Interviewer: The target is a bacterial SnoaL-like domain-containing protein: MRPLIDRYIDAYNRIDVDAMLLTLHPAIVFENHAGGQRTLRTEGLLDFDRLARSTQPLFSARRQVITAYREQGDTAWAEIQFDGIFAIDLPNGIRAGQRIAMPGRSEYRVFDGLLVYIADHSA

The starting binder is a nanobody, numbered sequentially along its chain: QLQLVESGGGLVQAGGSMRLSCAASGSTFDILAGWHRQAPGKQRELVAAILFRYTQYDDSVKGRFTISRDNTKNTVYLQMNSLKVEDTAVYYCARSLLGEYTELYWGQGTQVTVSS

Computed backbone of the complex, before any changes:
Amino acid sequence: MRPLIDRYIDAYNRIDVDAMLLTLHPAIVFENHAGGQRTLRTEGLLDFDRLARSTQPLFSARRQVITAYREQGDTAWAEIQFDGIFAIDLPNGIRAGQRIAMPGRSEYRVFDGLLVYIADHSA
Amino acid sequence: QLQLVESGGGLVQAGGSMRLSCAASGSTFDILAGWHRQAPGKQRELVAAILFRYTQYDDSVKGRFTISRDNTKNTVYLQMNSLKVEDTAVYYCARSLLGEYTELYWGQGTQVTVSS
């Protein structure tokens, strides 16, 4: 399952939503958690696609790197280092060209050779 | 049309806790959301913001306040702990539309009063 996750992350890092979708099961559930709270959840390819495309204009560059990895059965866990460069000014004070870097972790589940669950966690 | 309704404000004793909620009508995901506050005689100031997976806090509230979001309920929250008298203000929810991050929509505001 690591090669599948690597394909997803590579597509993510290229900001290539179509390539990301090719790694996903039609029943994909995506969740984001920050500070122990779920901040986003999508169900199905249509909502994932909408979310992923809405975030494309935020970054001129973004990168996830797996720094630790384990898997058991149909589930994998990865420690992630995220780096990003914002592409636009935002009303919360972020400036175009501003960098962000943060550690995180991700949980993945595979069904039928495709990612059916992705949960991203950050502090 | 995005409409925001804040709730959860009121009177609380110093050292206490309170949770504010900001519900939006509609089915859109918002990526940028936040809470601002305005104390009497002062300008409105950012308290906390959430942008996708990133959170941002004013230094005066770090470690005491937590912003969160449940997009399935179209609601943004502000959990306020260890409240101080200086936290007394009208708190405003601000949210963007999906894909239109440069414009914020504001709620009517909810009063938070912290008594000593």

All structures and changes in binding discussed here are predicted, not measured.

In CDR2, the binder's Phe52 rests against the target's Phe30, Leu40 and Thr55. Does F52V improve binding?

Designer: No, it's predicted to be roughly neutral, so the starting design remains the parent. Val52 gives up that packing but makes backbone hydrogen bonds to the target's Asn32 and Thr39, which may compensate.

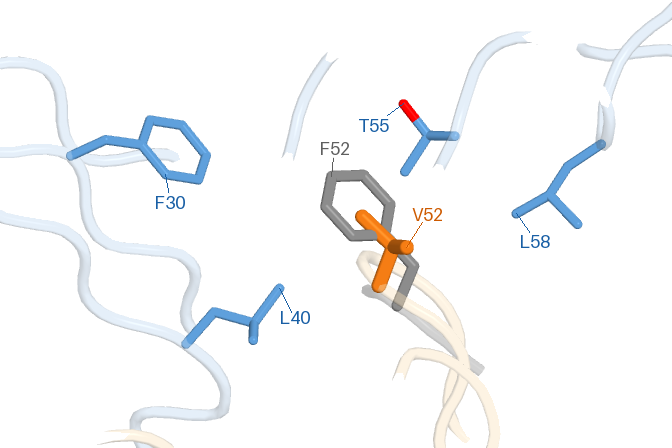
F52V, with the old side chain gray, the new one orange, and target residues Phe30, Leu40, Thr55 and Leu58 blue. These views use one predicted model apiece and draw its polar contacts as dashes; the description keeps to bonds found in a majority of the models.

Interviewer: The binder's Thr55 only grazes the target's Ala34 and Ala123. Is T55K predicted to improve on the parent?

Designer: No, it's a step backward. No reliable bound structure emerges for this variant, so contacts can't explain the loss.

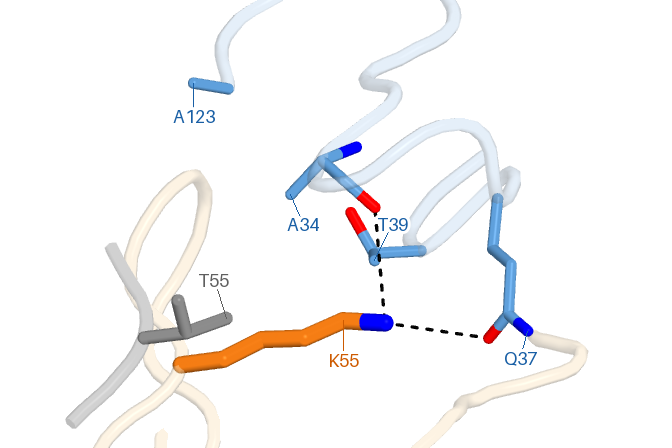
T55K beside target residues Ala34, Gln37, Thr39 and Ala123.

Interviewer: F52L+Y54F changes Phe52 again, along with the binder's Tyr54, which lies on the target's Ile100 and Met102. What happens to recognition?

Designer: Predicted recognition improves, and this becomes the parent. Leu52 keeps contact with the target's Thr55 and makes a backbone hydrogen bond to Thr39, while Phe54 adds the target's Phe82 to its partners. Removing the hydroxyl may suit that hydrophobic patch, but this variant can't separate the two mutations.

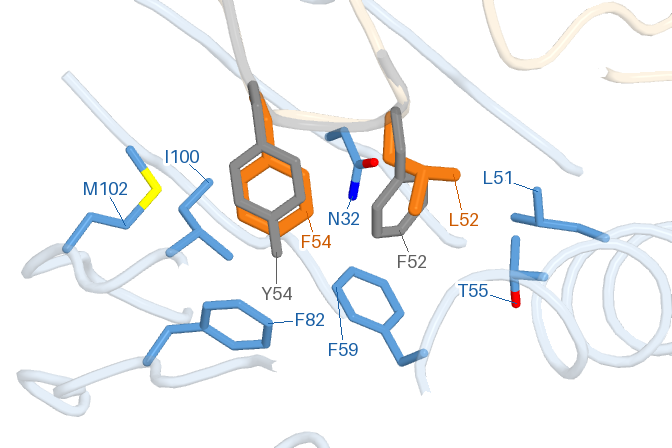
F52L+Y54F among target residues including Thr55, Phe82, Ile100 and Met102.

Interviewer: In CDR3, Gly99 brushes the target's Ser54. True or false: G99D would cost some binding.

Designer: False; it gains predicted binding and is carried forward. Asp99 still only brushes Ser54, so its own contacts don't explain the gain. Elsewhere, the binder's Ile31 meets the target's Thr55, and the binder's Leu51 meets the target's Leu58 and Leu90. Replacing a flexible glycine may steady the loop.

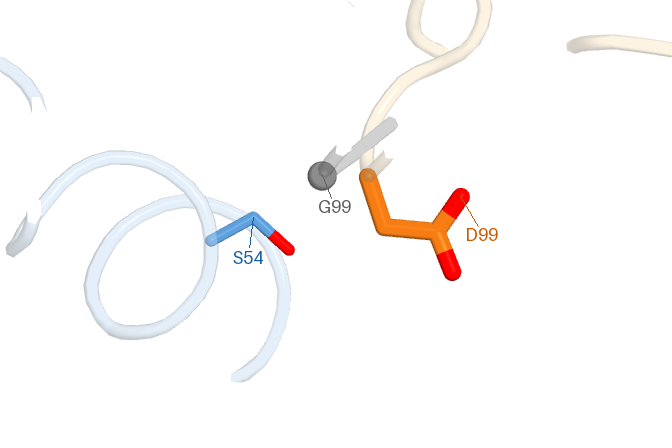
G99D beside the target's Ser54.

Interviewer: The binder's Leu52 touches the target's Thr55 and bonds to Thr39. Does reverting it with L52F improve binding?

Designer: No, it makes predicted binding worse. The ring reaches the target's Leu40, Leu51 and Thr55, but the backbone bond goes, as does the binder's Arg53 packing against the target's Ser122. Leucine stays, perhaps because it seats the loop better.

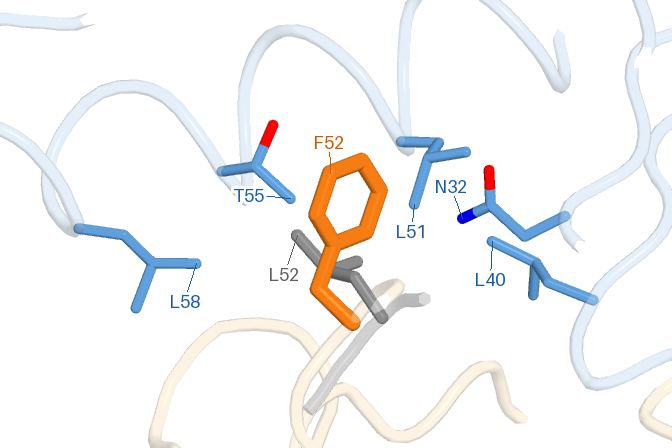
L52F with target residues Asn32, Leu40, Leu51, Thr55 and Leu58.

Interviewer: The binder's Thr102 skims the target loop from Ile88 to Pro91. Is T102F expected to beat the parent?

Designer: No, it falls behind. Phe102 presses against the target's Pro57, Leu58, Ile88 and Leu90, but the binder's Leu51 loses Leu58 and its Tyr101 loses Leu90. The ring seems to compete for surface that other binder residues already cover.

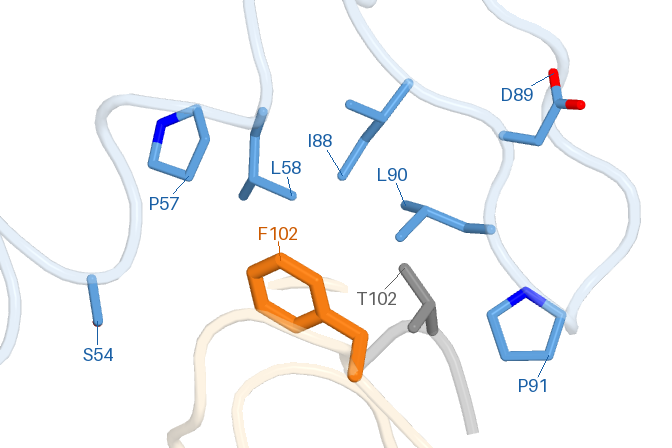
T102F near the target's Pro57, Leu58 and Ile88 through Pro91.

Interviewer: The binder's Arg53 lies against the target's Asn32, Asp120 and Ser122, with a salt bridge to Asp120 and a backbone hydrogen bond to Ser122. How does R53G affect recognition?

Designer: Recognition suffers badly in the prediction. Gly53 offers only a backbone hydrogen bond to Asn32, and neighbouring Leu52 loses its bond to the target's Thr39. Losing both the charge pairing and the long side chain is the likely cause.

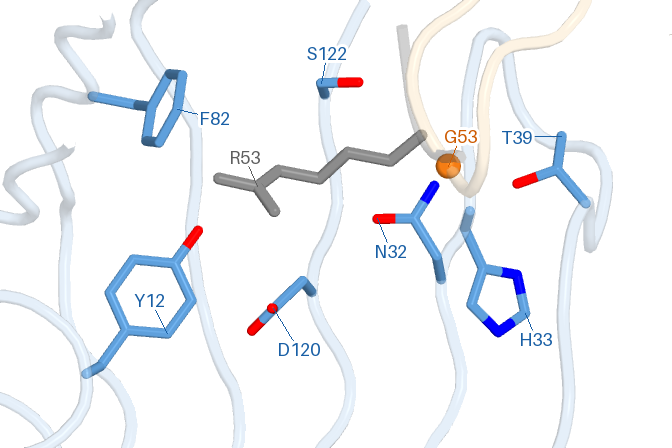
R53G with target residues including Asn32, Thr39, Asp120 and Ser122.

Interviewer: The binder's Ala49 grazes the target's Asn92, and its Leu98 lies on Arg50 and Ser54 of a target helix. True or false: A49V+L98V would cost binding.

Designer: True, predicted binding drops. Val49 sits against Asn92, but Val98 hardly reaches Ser54 and loses Arg50. Valine may be too short to cover the helix, though either mutation could be responsible.

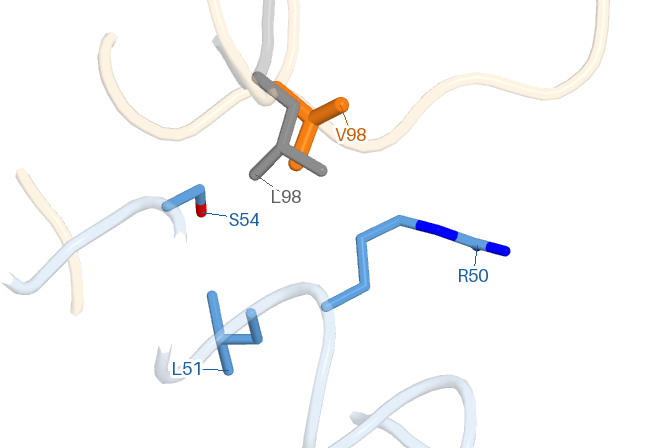
L98V with target residues Arg50, Leu51 and Ser54.

Interviewer: The binder's Gln56 hydrogen-bonds to both the backbone and the side chain of the target's Asn92. Does Q56Y improve binding?

Designer: No, modelled binding gets worse. Tyr56 finds no consistent partner on the target. Glutamine's amide can both donate and accept hydrogen bonds, and the bulky ring probably can't reproduce that geometry.

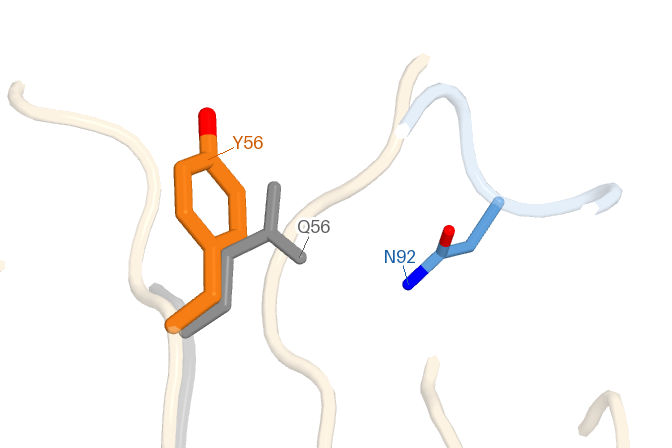
Q56Y beside the target's Asn92.

Interviewer: The binder's Leu51 nestles among the target's Leu58, Phe86 and Leu90. Is L51F predicted to be an improvement?

Designer: No, it's roughly equal, and the parent stays. Phe51 keeps those partners and adds the target's Ile94, but the binder's Ile31, Leu32 and Arg53 lose some packing. The patch seems to accept a larger hydrophobic group, with gains and losses cancelling out.

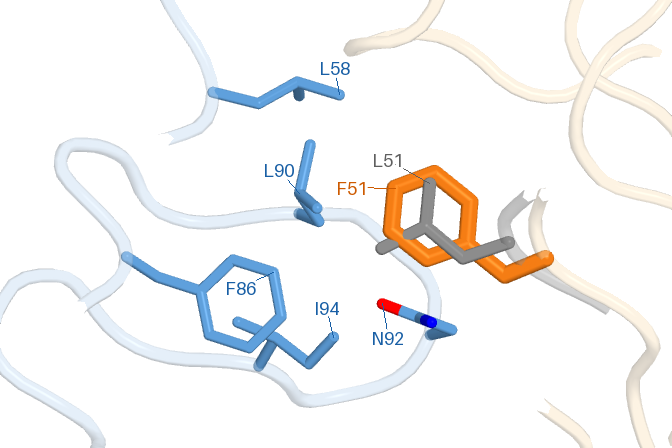
L51F with target residues Leu58, Phe86, Leu90, Asn92 and Ile94.

Interviewer: In CDR3, Leu104 leans on the target's Pro91. What does L104I do to recognition?

Designer: Computed recognition suffers. Ile104 still meets Pro91, but the binder's Leu51 and Ser68 lose the target's Leu58 and Gln37, respectively. Branching next to the backbone may shift how the binder sits.

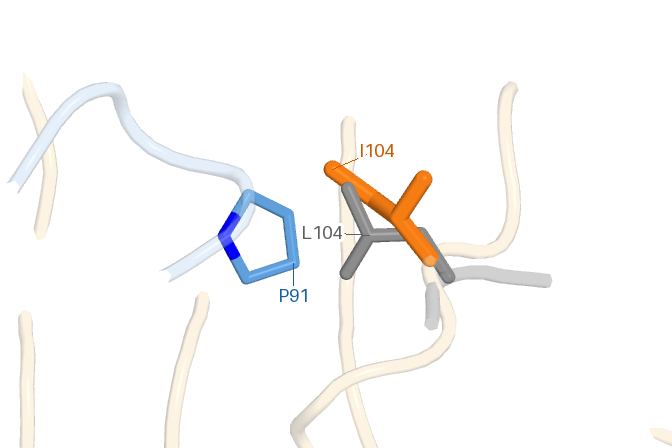
L104I beside the target's Pro91.

Interviewer: Return to the binder's Arg53, paired with the target's Asp120. True or false: R53Y would weaken binding.

Designer: True, and the predicted loss is large. Tyr53 hydrogen-bonds to the target's Tyr12, but the arginine's contacts are gone, as is Leu52's bond to the target's Thr39. A large polar side chain apparently can't replace a positive one here.

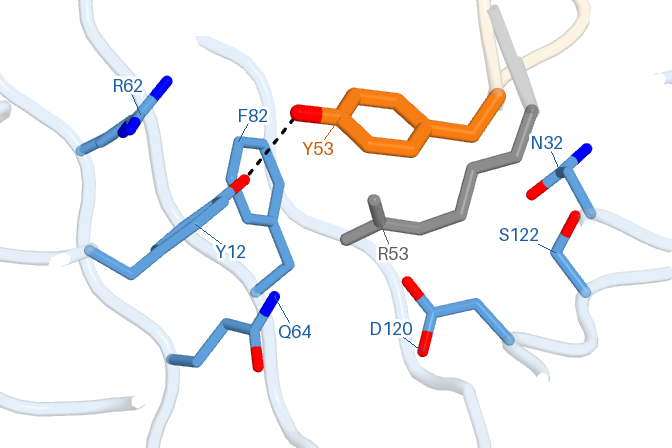
R53Y with target residues including Tyr12, Asn32, Asp120 and Ser122.

Interviewer: R53G+Y101I changes that arginine and the binder's Tyr101, which hydrogen-bonds to the target's Ser54 backbone and covers Leu58, Ile88 and Leu90. Does the pair improve binding?

Designer: No, predicted binding is far worse. Gly53 makes only glancing contacts, and Ile101 retains just Leu58. R53G is already very damaging alone, so the share due to Y101I is unclear.

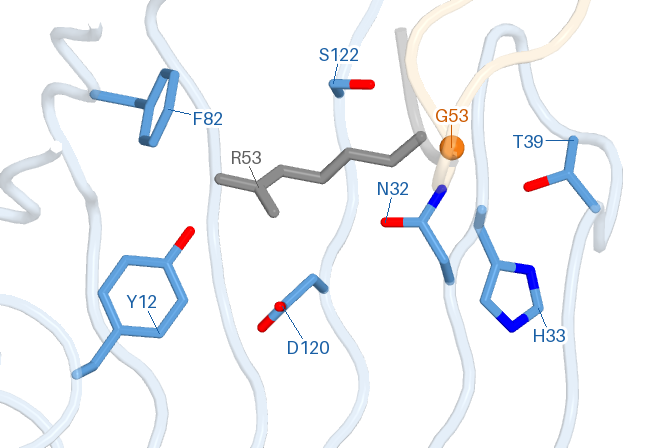
R53G from the paired variant, with target residues including Asn32, Thr39, Asp120 and Ser122.

Interviewer: The binder's Thr55 lightly touches the target's Ala34, and its Thr102 skims Ile88 through Pro91. Is T55S+T102S expected to improve on the parent?

Designer: No, it's a setback. Ser55 still grazes Ala34, and Ser102 only Pro91. The binder's Leu51 and Phe54 lose the target's Leu58 and Phe59, respectively. One or both threonines may help shape their loops despite making little contact.

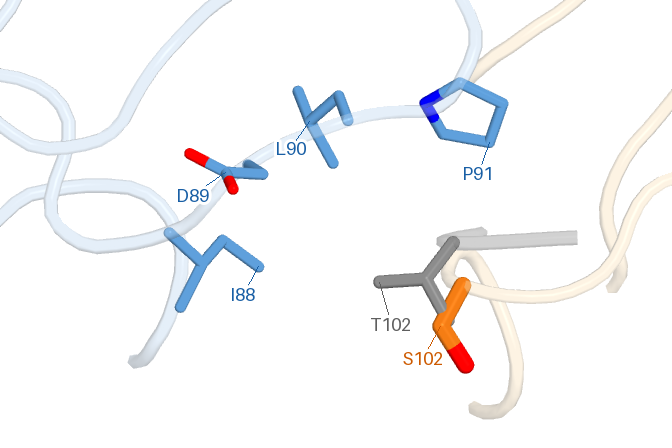
T102S beside target residues Ile88, Asp89, Leu90 and Pro91.

Interviewer: L104A shortens the binder's leucine resting on the target's Pro91. How does recognition respond?

Designer: It's predicted to improve, making this the new parent. Ala104 still meets Pro91. The binder's Leu98 gains the target's Leu51, its Tyr101 settles against Ser54, and its Asn71 bonds to the Arg38 backbone, although Ile31, Leu52 and Arg53 of the binder give up some contacts. Since isoleucine does worse here, less bulk may let CDR3 settle more favorably.

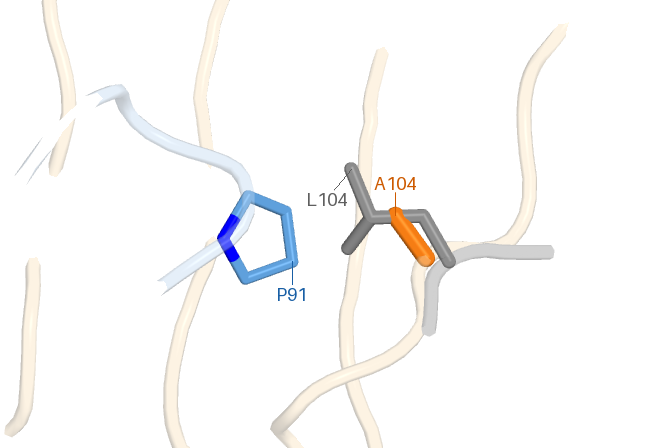
L104A beside the target's Pro91.

Interviewer: The binder's Leu52 now holds the target through its backbone bond to Thr39. True or false: L52P would cost binding.

Designer: True, computed binding falls sharply. Pro52 keeps a backbone bond to Thr39 and touches the target's Asn32 and Leu40. However, the binder's Arg53 loses its packing against Asn32 and Asp120, and the binder's Leu51 leaves the target's Phe86. Proline's restricted backbone probably displaces both neighbours.

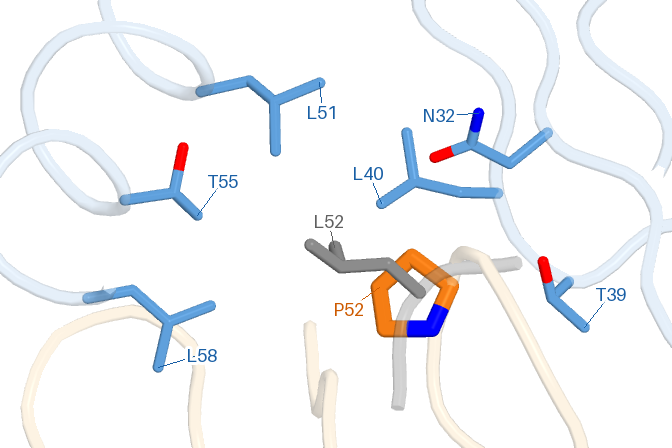
L52P with target residues including Asn32, Thr39 and Leu40.

Interviewer: The binder's Phe54 lies on Phe82, Ile100 and Met102 in the target's strands. Does F54L improve binding?

Designer: No, it's predicted to bind worse. Leu54 touches the same residues, but neighbouring Arg53 loses its hydrogen bond and packing with the target's Ser122. The ring may fill this patch better and help position the arginine.

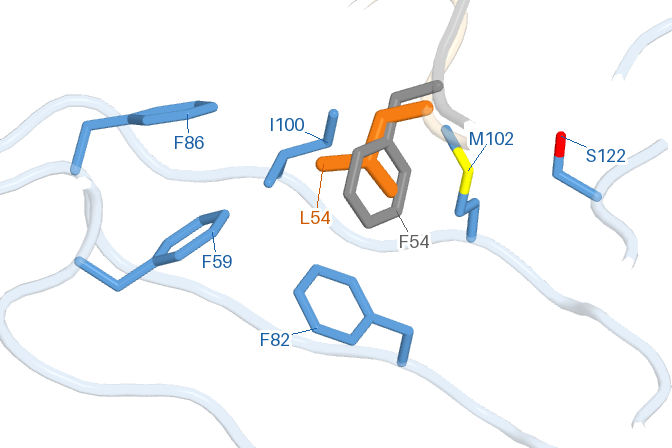
F54L with target residues including Phe82, Ile100, Met102 and Ser122.

Interviewer: In this parent, Arg53 still pairs with the target's Asp120 and contacts Asn32 and Ser122. Is R53G predicted to be an improvement here?

Designer: No, it's a large step backward. Gly53 only brushes the target, and the binder's Ile50 and Leu52 both lose the target's Thr39. The dependence on arginine seems to persist with Ala104 in place.

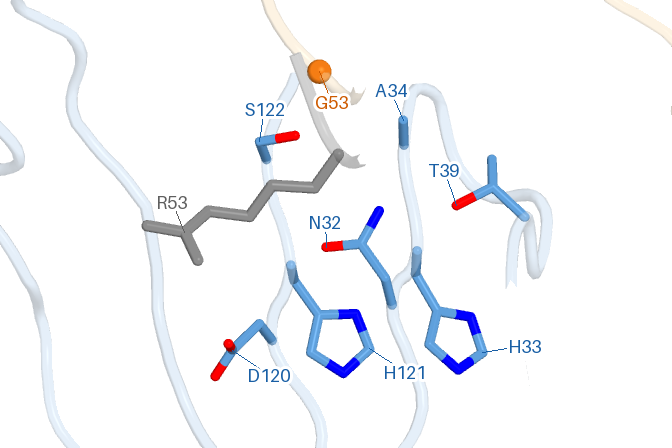
R53G with target residues including Ala34, Thr39, Asp120 and Ser122.

Interviewer: In CDR3, Ser96 just reaches the target's Pro91. True or false: S96F would cost binding.

Designer: True, a great deal of predicted binding is lost. Phe96 sits against Pro91, but the binder's Phe29, Asn71 and Leu98 lose the target's Leu40, Arg38 and Leu51, respectively. Added bulk may push the binder out of position.

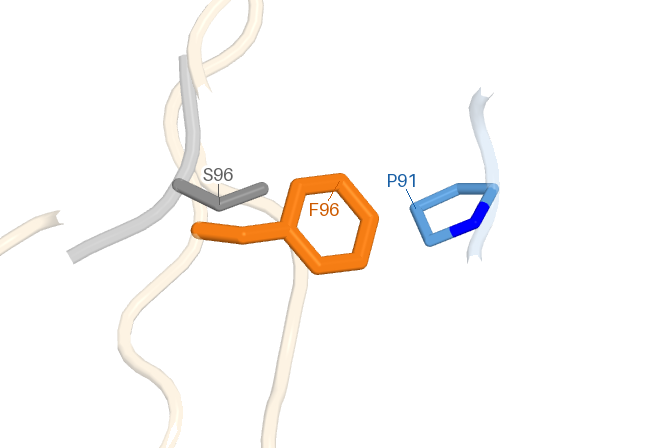
S96F beside the target's Pro91.

Interviewer: Which design comes out best overall?

Designer: The one carrying F52L+Y54F+G99D+L104A, which is predicted to bind far better than the start and has a confidently modelled interface: QLQLVESGGGLVQAGGSMRLSCAASGSTFDILAGWHRQAPGKQRELVAAILLRFTQYDDSVKGRFTISRDNTKNTVYLQMNSLKVEDTAVYYCARSLLDEYTEAYWGQGTQVTVSS

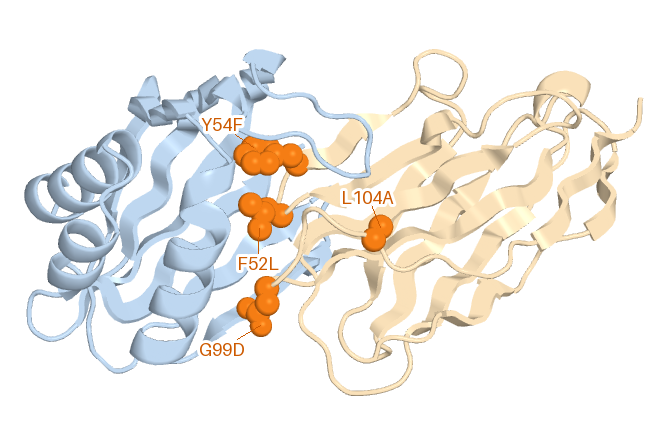
The final complex, with the target pale blue, the binder pale orange, and side chains that differ from the start as orange spheres.

Interviewer: What does this target want from a binder?

Designer: Above all, the predictions favor arginine at binder position 53, paired with the target's Asp120. Around it, they favor leucine or phenylalanine at 51 against the target's Phe86 and Leu90, leucine at 52 with a backbone bond to Thr39, and phenylalanine over leucine at 54 against Phe82, Ile100 and Met102. Glutamine at 56 supplies hydrogen bonding to the target's Asn92.

In CDR3, the favored design keeps Leu98 and Tyr101 against the target's helix, though neither is changed alone. It has aspartate at 99, which forms a salt bridge with the target's Arg50 in the final model, and a small alanine at 104 against Pro91.

The predictions argue against replacing the binder's Arg53, and against proline at 52, lysine at 55, tyrosine at 56, or phenylalanine at 96 or 102. Those last two show that a larger side chain can gain contacts of its own while the rest of the interface loses out.